# Nanobody changes against a Clp protease subunit

The target is the ATP-dependent Clp protease ATP-binding subunit from Gammaproteobacteria, possibly one domain of it.

Target sequence: MKTVLIIKGLRQKYEAHHDVRYTNKAIQAAVDLSVKYITDRHLPDKAIDVIDEAGAKTRLIAPSKRKKTINVSDIESVVAKIARIPEKNGF

Starting nanobody, numbered sequentially: QVQLQESGGGLVQAGGSLRLSCAASGQTSGIDLMGWFRQAPGKEREFVALIYLRGGKTYYADSVQGRFTISRDNAETTVYLQMNSLKPEDTAVYYCAAAGPSDYNSDDLFKYWGQGTQVTVSS

Computed backbone of the complex, before any changes:
């Protein structure tokens, strides 16, 4: 049973809360990268935290320039921050 | 090894309530996460609710938020799913699931599953 099913069950909550959409690949990346790089937390929480952080990050952008779609690169940036990986040396 | 046994399924009219139970037995000391999934005929299994056995933190699928409540018995490794305001779309086989030690970090999170209990909601 894949953890992504839990994230899919919660997806609409975070899309509505952050006014964004997540690609299917972004959702899978949140699970996969949190498993690989976030070792001080556990599933499902670490994948949920990544999804939430990626959506929340859009609030740092001016309203007229906010992207509506969270893709894999957005997930990679969040995981790099949480895992303390320099983004230039990232994935 | 861990064995999970569901009970409490049945037939109920729309708007009604039902309470499912899942008792874990065997080597339960390593279980730190339990939850419920469901599968309707011809559909993929979907997440319903989960609870951390330490601390009691819960998550609910959007489709059941506000209607279903997951809880646990602290004295036993038993979780409950209180299902209120039931709808025909809640009709499914409900499966209890449990996750092993917290240091095991796998995409396939739940390793232990019950046999399922049928819930049927008539209109």

All structures and binding outcomes here are model predictions, not laboratory measurements.

## S to Q at position 102, D to V at position 107

Problem: How do these CDR3 changes compare with the starting nanobody, our first baseline?

Solution: Predicted binding is about the same, so the baseline stays. V107 keeps the backbone hydrogen bonds to target T3. It trades a salt bridge with target K2 for packing on V31 and V35, and removes a like charge near target D32, effects that may cancel. Position 102 makes no steady contact either way.

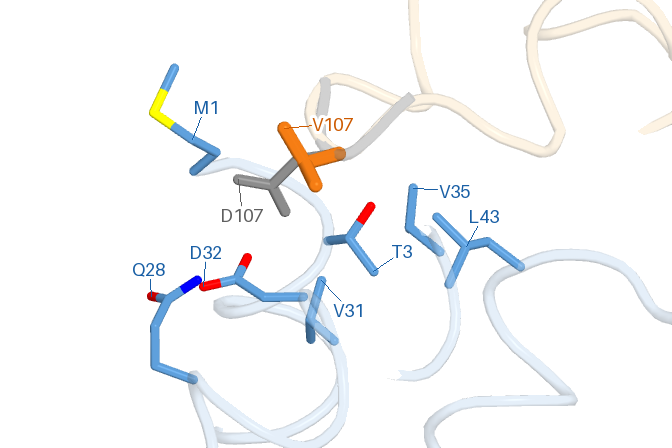
D to V at position 107 near target T3, V31 and V35, with the old side chain gray, the new orange and target residues blue. Dashes in these pictures mark polar contacts in a single prediction; the discussion ignores those that don't recur across predictions.

## D to V at position 108

Problem: What happens when this CDR3 acid becomes hydrophobic?

Solution: The variant underperforms in silico and is dropped. D108 packs against target M1 and hydrogen-bonds to its backbone. Valine's side chain cannot make that bond, a possible cause, though the model cannot place the variant reliably.

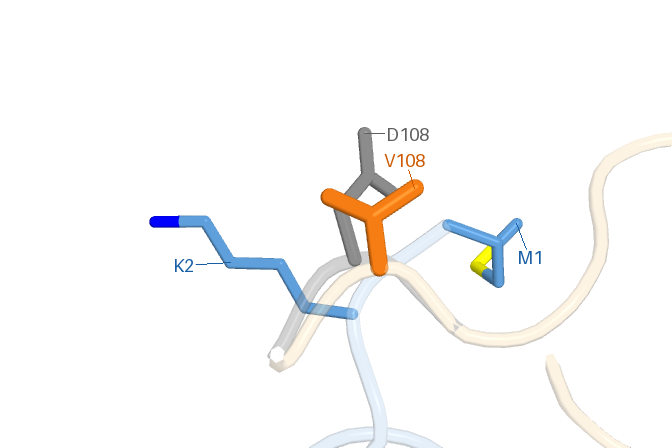
D to V at position 108, beside target M1 and K2.

## Y to E at position 59, S to I at position 102

Problem: What follows from an acid in CDR2 and a hydrophobic residue in CDR3?

Solution: The variant is far less likely to bind, by the model, and is discarded. Its placement is uncertain. Baseline Y59 hydrogen-bonds to target D45 and packs against D45 and I48, while S102 has no steady partner. Glutamate removes the ring and may repel D45, making it the likelier culprit.

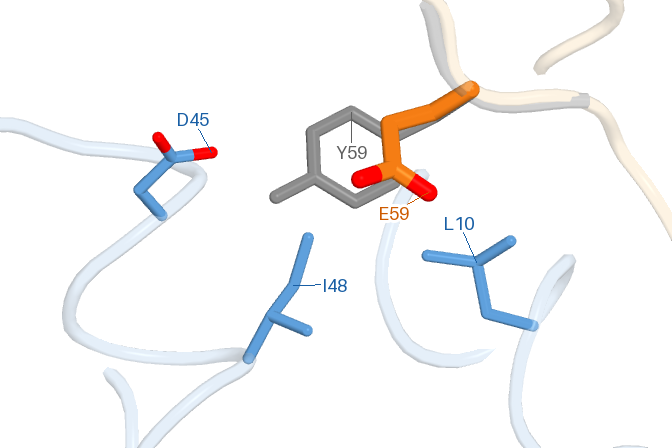
Y to E at position 59, overlaid on the baseline pose near target L10, D45 and I48.

## K to Y at position 57, Y to D at position 59

Problem: How does this more negative CDR2 fare?

Solution: It is predicted to bind much more weakly, so the baseline holds. No reliable complex emerges. Tyrosine cannot reproduce K57's salt bridge with target D45, and aspartate replaces the Y59 ring with a potentially repulsive charge. Either could be responsible.

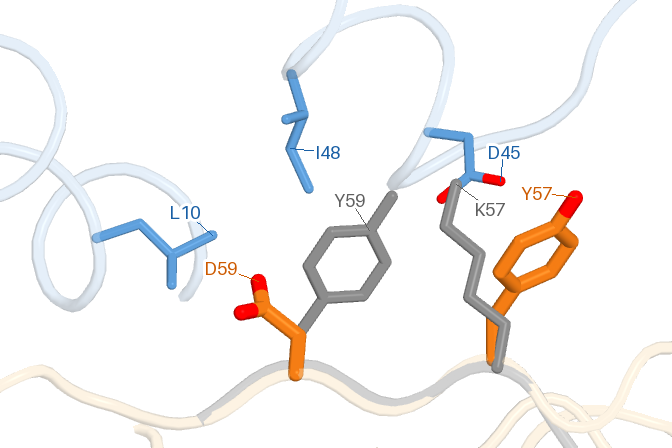
K to Y at position 57 and Y to D at position 59, overlaid on the baseline pose near target L10, D45 and I48.

## D to Q at position 32, K to E at position 111

Problem: Do these charge changes in CDR1 and CDR3 matter?

Solution: The modelled interaction holds steady, and neither is kept. Both positions lack steady target contacts before and after. Elsewhere, binder Y52 gains packing on target P44, while binder N105 loses a hydrogen bond to target K46.

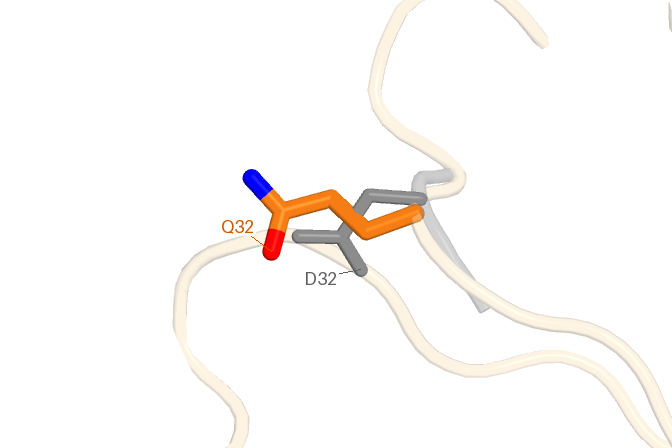
D to Q at position 32, with no target residue close enough to draw.

## S to D at position 102, S to T at position 106, L to G at position 109

Problem: How does CDR3 respond to these three changes?

Solution: The modelled interaction gets weaker, and the variant is set aside. Baseline L109 packs against target L43, S106 grazes target T3 and L43, and S102 has no steady contact. Glycine removes a packing side chain and may loosen the loop, but with three changes and an uncertain pose, that is conjecture.

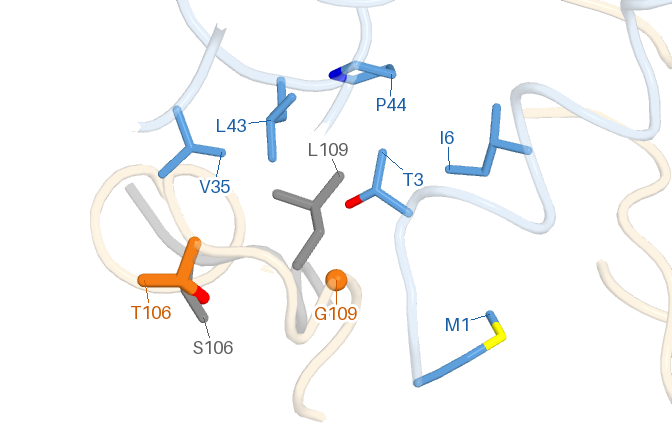
S to T at position 106 and L to G at position 109, near target T3, I6 and L43.

## S to P at position 106, L to T at position 109

Problem: What do proline and threonine do in CDR3?

Solution: The pair outperforms in silico and becomes the baseline. P106 packs against target V35 and L43 and forms a backbone hydrogen bond with T3. T109 gives up leucine's contact with L43, but hydrogen-bonds to target M1 and T3 and packs on I6. Proline's rigidity and threonine's hydroxyl plausibly fasten the loop together.

Elsewhere, binder Y52 gains a hydrogen bond to target D45's backbone, and binder K57 a salt bridge to target D49. The binder's L50, N105 and D107 lose their links to target I6, K46 and K2, respectively.

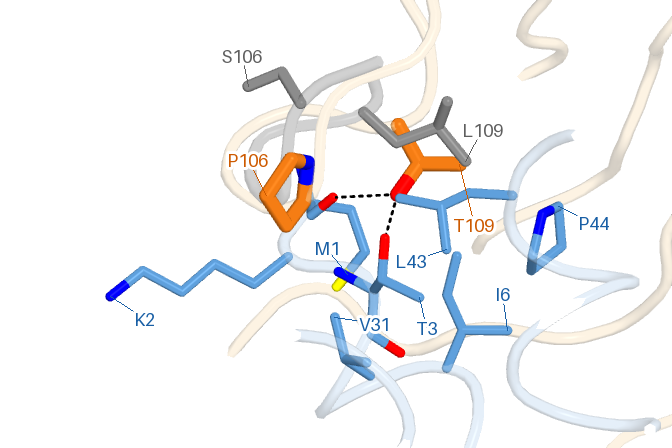
S to P at position 106 and L to T at position 109, near target M1, T3, I6 and L43.

## Y to I at position 104

Problem: What if this CDR3 aromatic becomes aliphatic?

Solution: The variant is predicted to bind much more tightly and is the new baseline. Tyrosine packs against and hydrogen-bonds to target H42, whereas isoleucine packs against target L43. A hydrophobic fit with leucine apparently outweighs the lost polar contact.

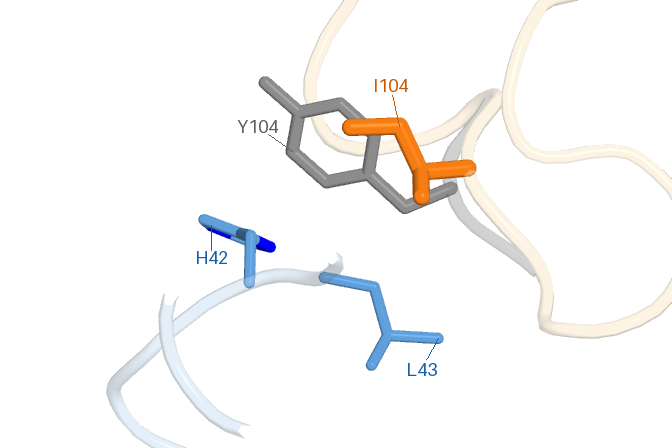
Y to I at position 104, beside target H42 and L43.

## Y to N at position 59, P to F at position 101, P to W at position 106

Problem: How do a smaller CDR2 residue and two CDR3 aromatics fare together?

Solution: They underperform badly in silico and are dropped. The baseline uses all three positions: Y59 contacts target L10, D45 and I48, P101 rests on target H42, and P106 meets target T3, V35 and L43. Lost packing or loop rigidity could matter, but the variant has no dependable pose to examine.

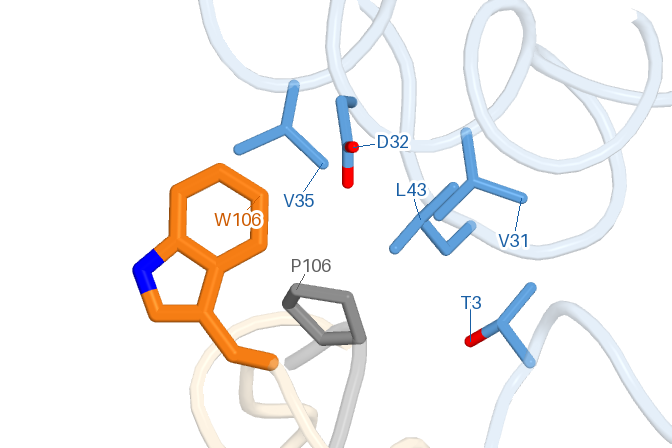
P to W at position 106, overlaid on the baseline pose near target T3, V31, V35 and L43.

## Y to R at position 59, P to L at position 101, D to E at position 107

Problem: What results from arginine in CDR2 alongside these CDR3 changes?

Solution: The modelled interaction gets much weaker, leaving the baseline in place. Arginine could complement target D45, but may pack less well than tyrosine on target L10 and I48. The variant also replaces P101, which contacts target H42, and D107, which only brushes target M1 and K2. Its placement is too uncertain to assign blame.

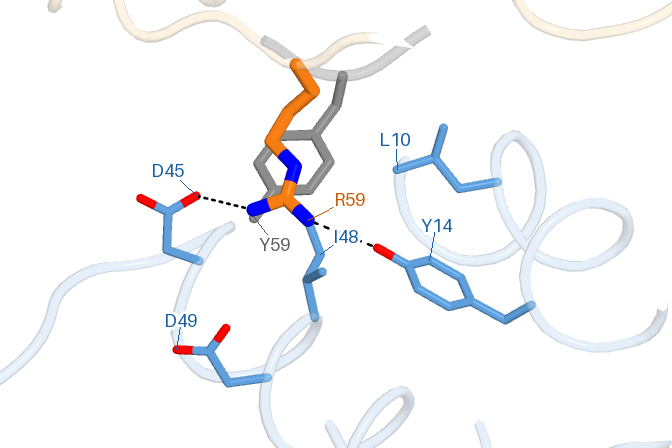
Y to R at position 59, near target L10, D45 and I48.

## R to S at position 54

Problem: What does removing this CDR2 charge do?

Solution: Predicted binding is essentially unchanged, as is the baseline. Neither residue steadily touches the target, which probably explains the tolerance.

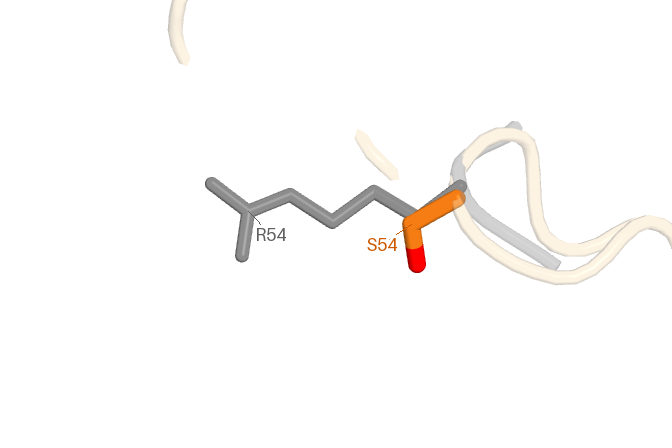
R to S at position 54, with no target residue close enough to draw.

## P to M at position 106, T to E at position 109

Problem: How do longer side chains fare at these CDR3 positions?

Solution: By the model, binding is far less likely, and the variant is discarded. M106 loses proline's steady contacts with target T3, V35 and L43. E109 retains a hydrogen bond to target M1 and gains a salt bridge with K2, but loses T3 and I6. The binder gains packing elsewhere, on target G9, K13 and P44, while its K57 loses target D49. The gains apparently cannot replace the CDR3 anchor.

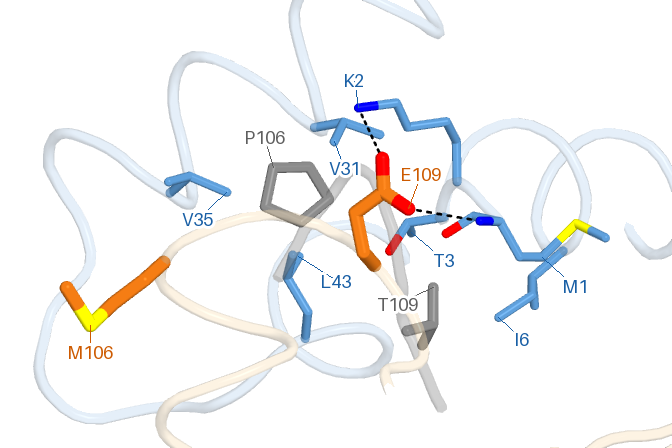
P to M at position 106 and T to E at position 109, near target M1, K2, T3 and V35.

## Y to R at position 52, R to S at position 54, G to R at position 100

Problem: What comes of these two CDR2 changes and an arginine in CDR3?

Solution: The modelled interaction gets stronger, and all three enter the baseline. R52 keeps tyrosine's hydrogen bond to target L43's backbone and swaps its other contacts for a salt bridge with target D45. Binder K57 loses both salt bridges and Y59 its hydrogen bond, while binder L50 and P106 gain packing on target P44 and V31, respectively.

S54 is neutral alone, and neither it nor R100 makes steady contact. R52 is therefore the likeliest contributor, though it is never tested separately.

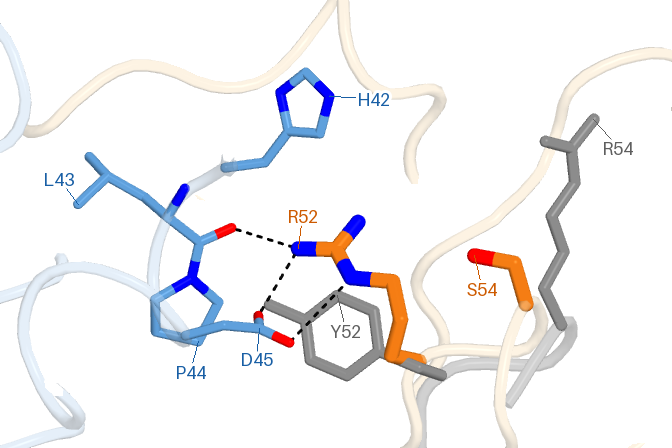
Y to R at position 52 and R to S at position 54, with target L43, P44 and D45.

## F to L at position 110

Problem: What happens when this CDR3 residue loses its ring?

Solution: The variant is predicted to bind far more weakly and is not kept. It cannot be placed confidently. F110 only grazes target I6, so contacts do not explain the loss; the ring may support the loop's shape.

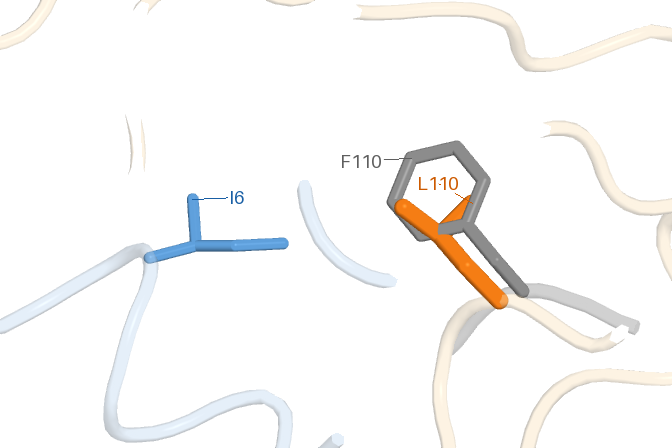
F to L at position 110, beside target I6.

## L to Q at position 50, Y to W at position 59, N to Y at position 105

Problem: How do a polar residue and a larger ring in CDR2 combine with a CDR3 tyrosine?

Solution: The combination greatly underperforms in silico, so the baseline stands. L50 packs on target P44, Y59 packs on target L10, D45 and I48, and N105 lightly touches target T3 and L43. Glutamine may spoil hydrophobic packing, or the larger rings may crowd the interface. Without a trustworthy pose, the cause remains open.

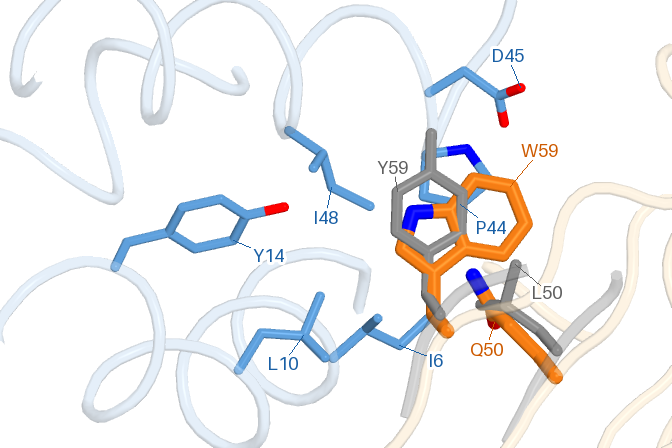
L to Q at position 50 and Y to W at position 59, near target L10, P44, D45 and I48.

## P to W at position 106

Problem: What does this CDR3 tryptophan do on its own?

Solution: The modelled interaction gets much weaker, and proline stays. W106 loses the backbone hydrogen bond to target T3 and only skims V31, V35 and L43, where proline packs. Binder Y59 regains its hydrogen bond to target D45, evidently without compensating. The site seems to suit a compact, rigid residue.

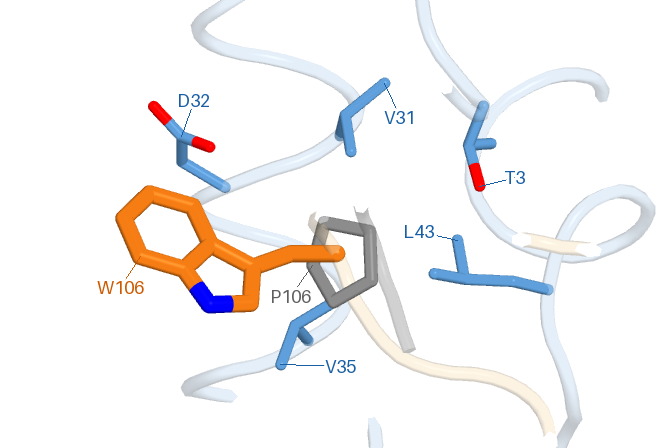
P to W at position 106, near target T3, V31, V35 and L43.

## What this target wants from a binder

The best design carries R52, S54, R100, I104, P106 and T109. It has a confidently modelled interface and is predicted to bind much more tightly than the starting nanobody.

Final sequence: QVQLQESGGGLVQAGGSLRLSCAASGQTSGIDLMGWFRQAPGKEREFVALIRLSGGKTYYADSVQGRFTISRDNAETTVYLQMNSLKPEDTAVYYCAAARPSDINPDDTFKYWGQGTQVTVSS

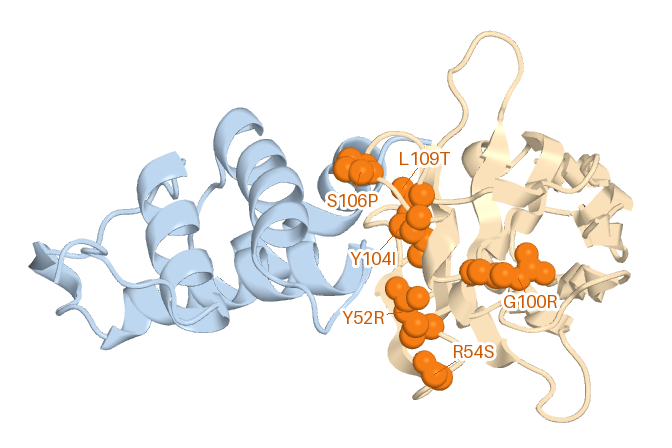
The final complex, with the target pale blue, the binder pale orange and side chains that differ from the start as orange spheres.

In CDR3, the predictions favor hydrophobic I104 against target L43, compact P106 against target V31, V35 and L43, and small, polar T109 hydrogen-bonding to target M1 and T3. In CDR2, they favor a positive residue at 52 facing target D45 and tyrosine at 59 against target L10 and I48, although both are judged only through combined changes.

Binder L33 and L50 cover target P44, and binder P101 meets target H42. The framework contributes too, untested by any variant: F37, R45, F47 and W113 pack against the target's M1, I6 and L10 patch, while binder D62 hydrogen-bonds to the backbone of target G9 and Q12.

The predictions argue against tryptophan at binder position 106, leucine at 110 and, on the starting design, valine at 108. Every variant replacing Y59 also fares much worse, always alongside other changes. A new salt bridge is no guarantee of better predicted binding when packing and backbone hydrogen bonds are lost with it.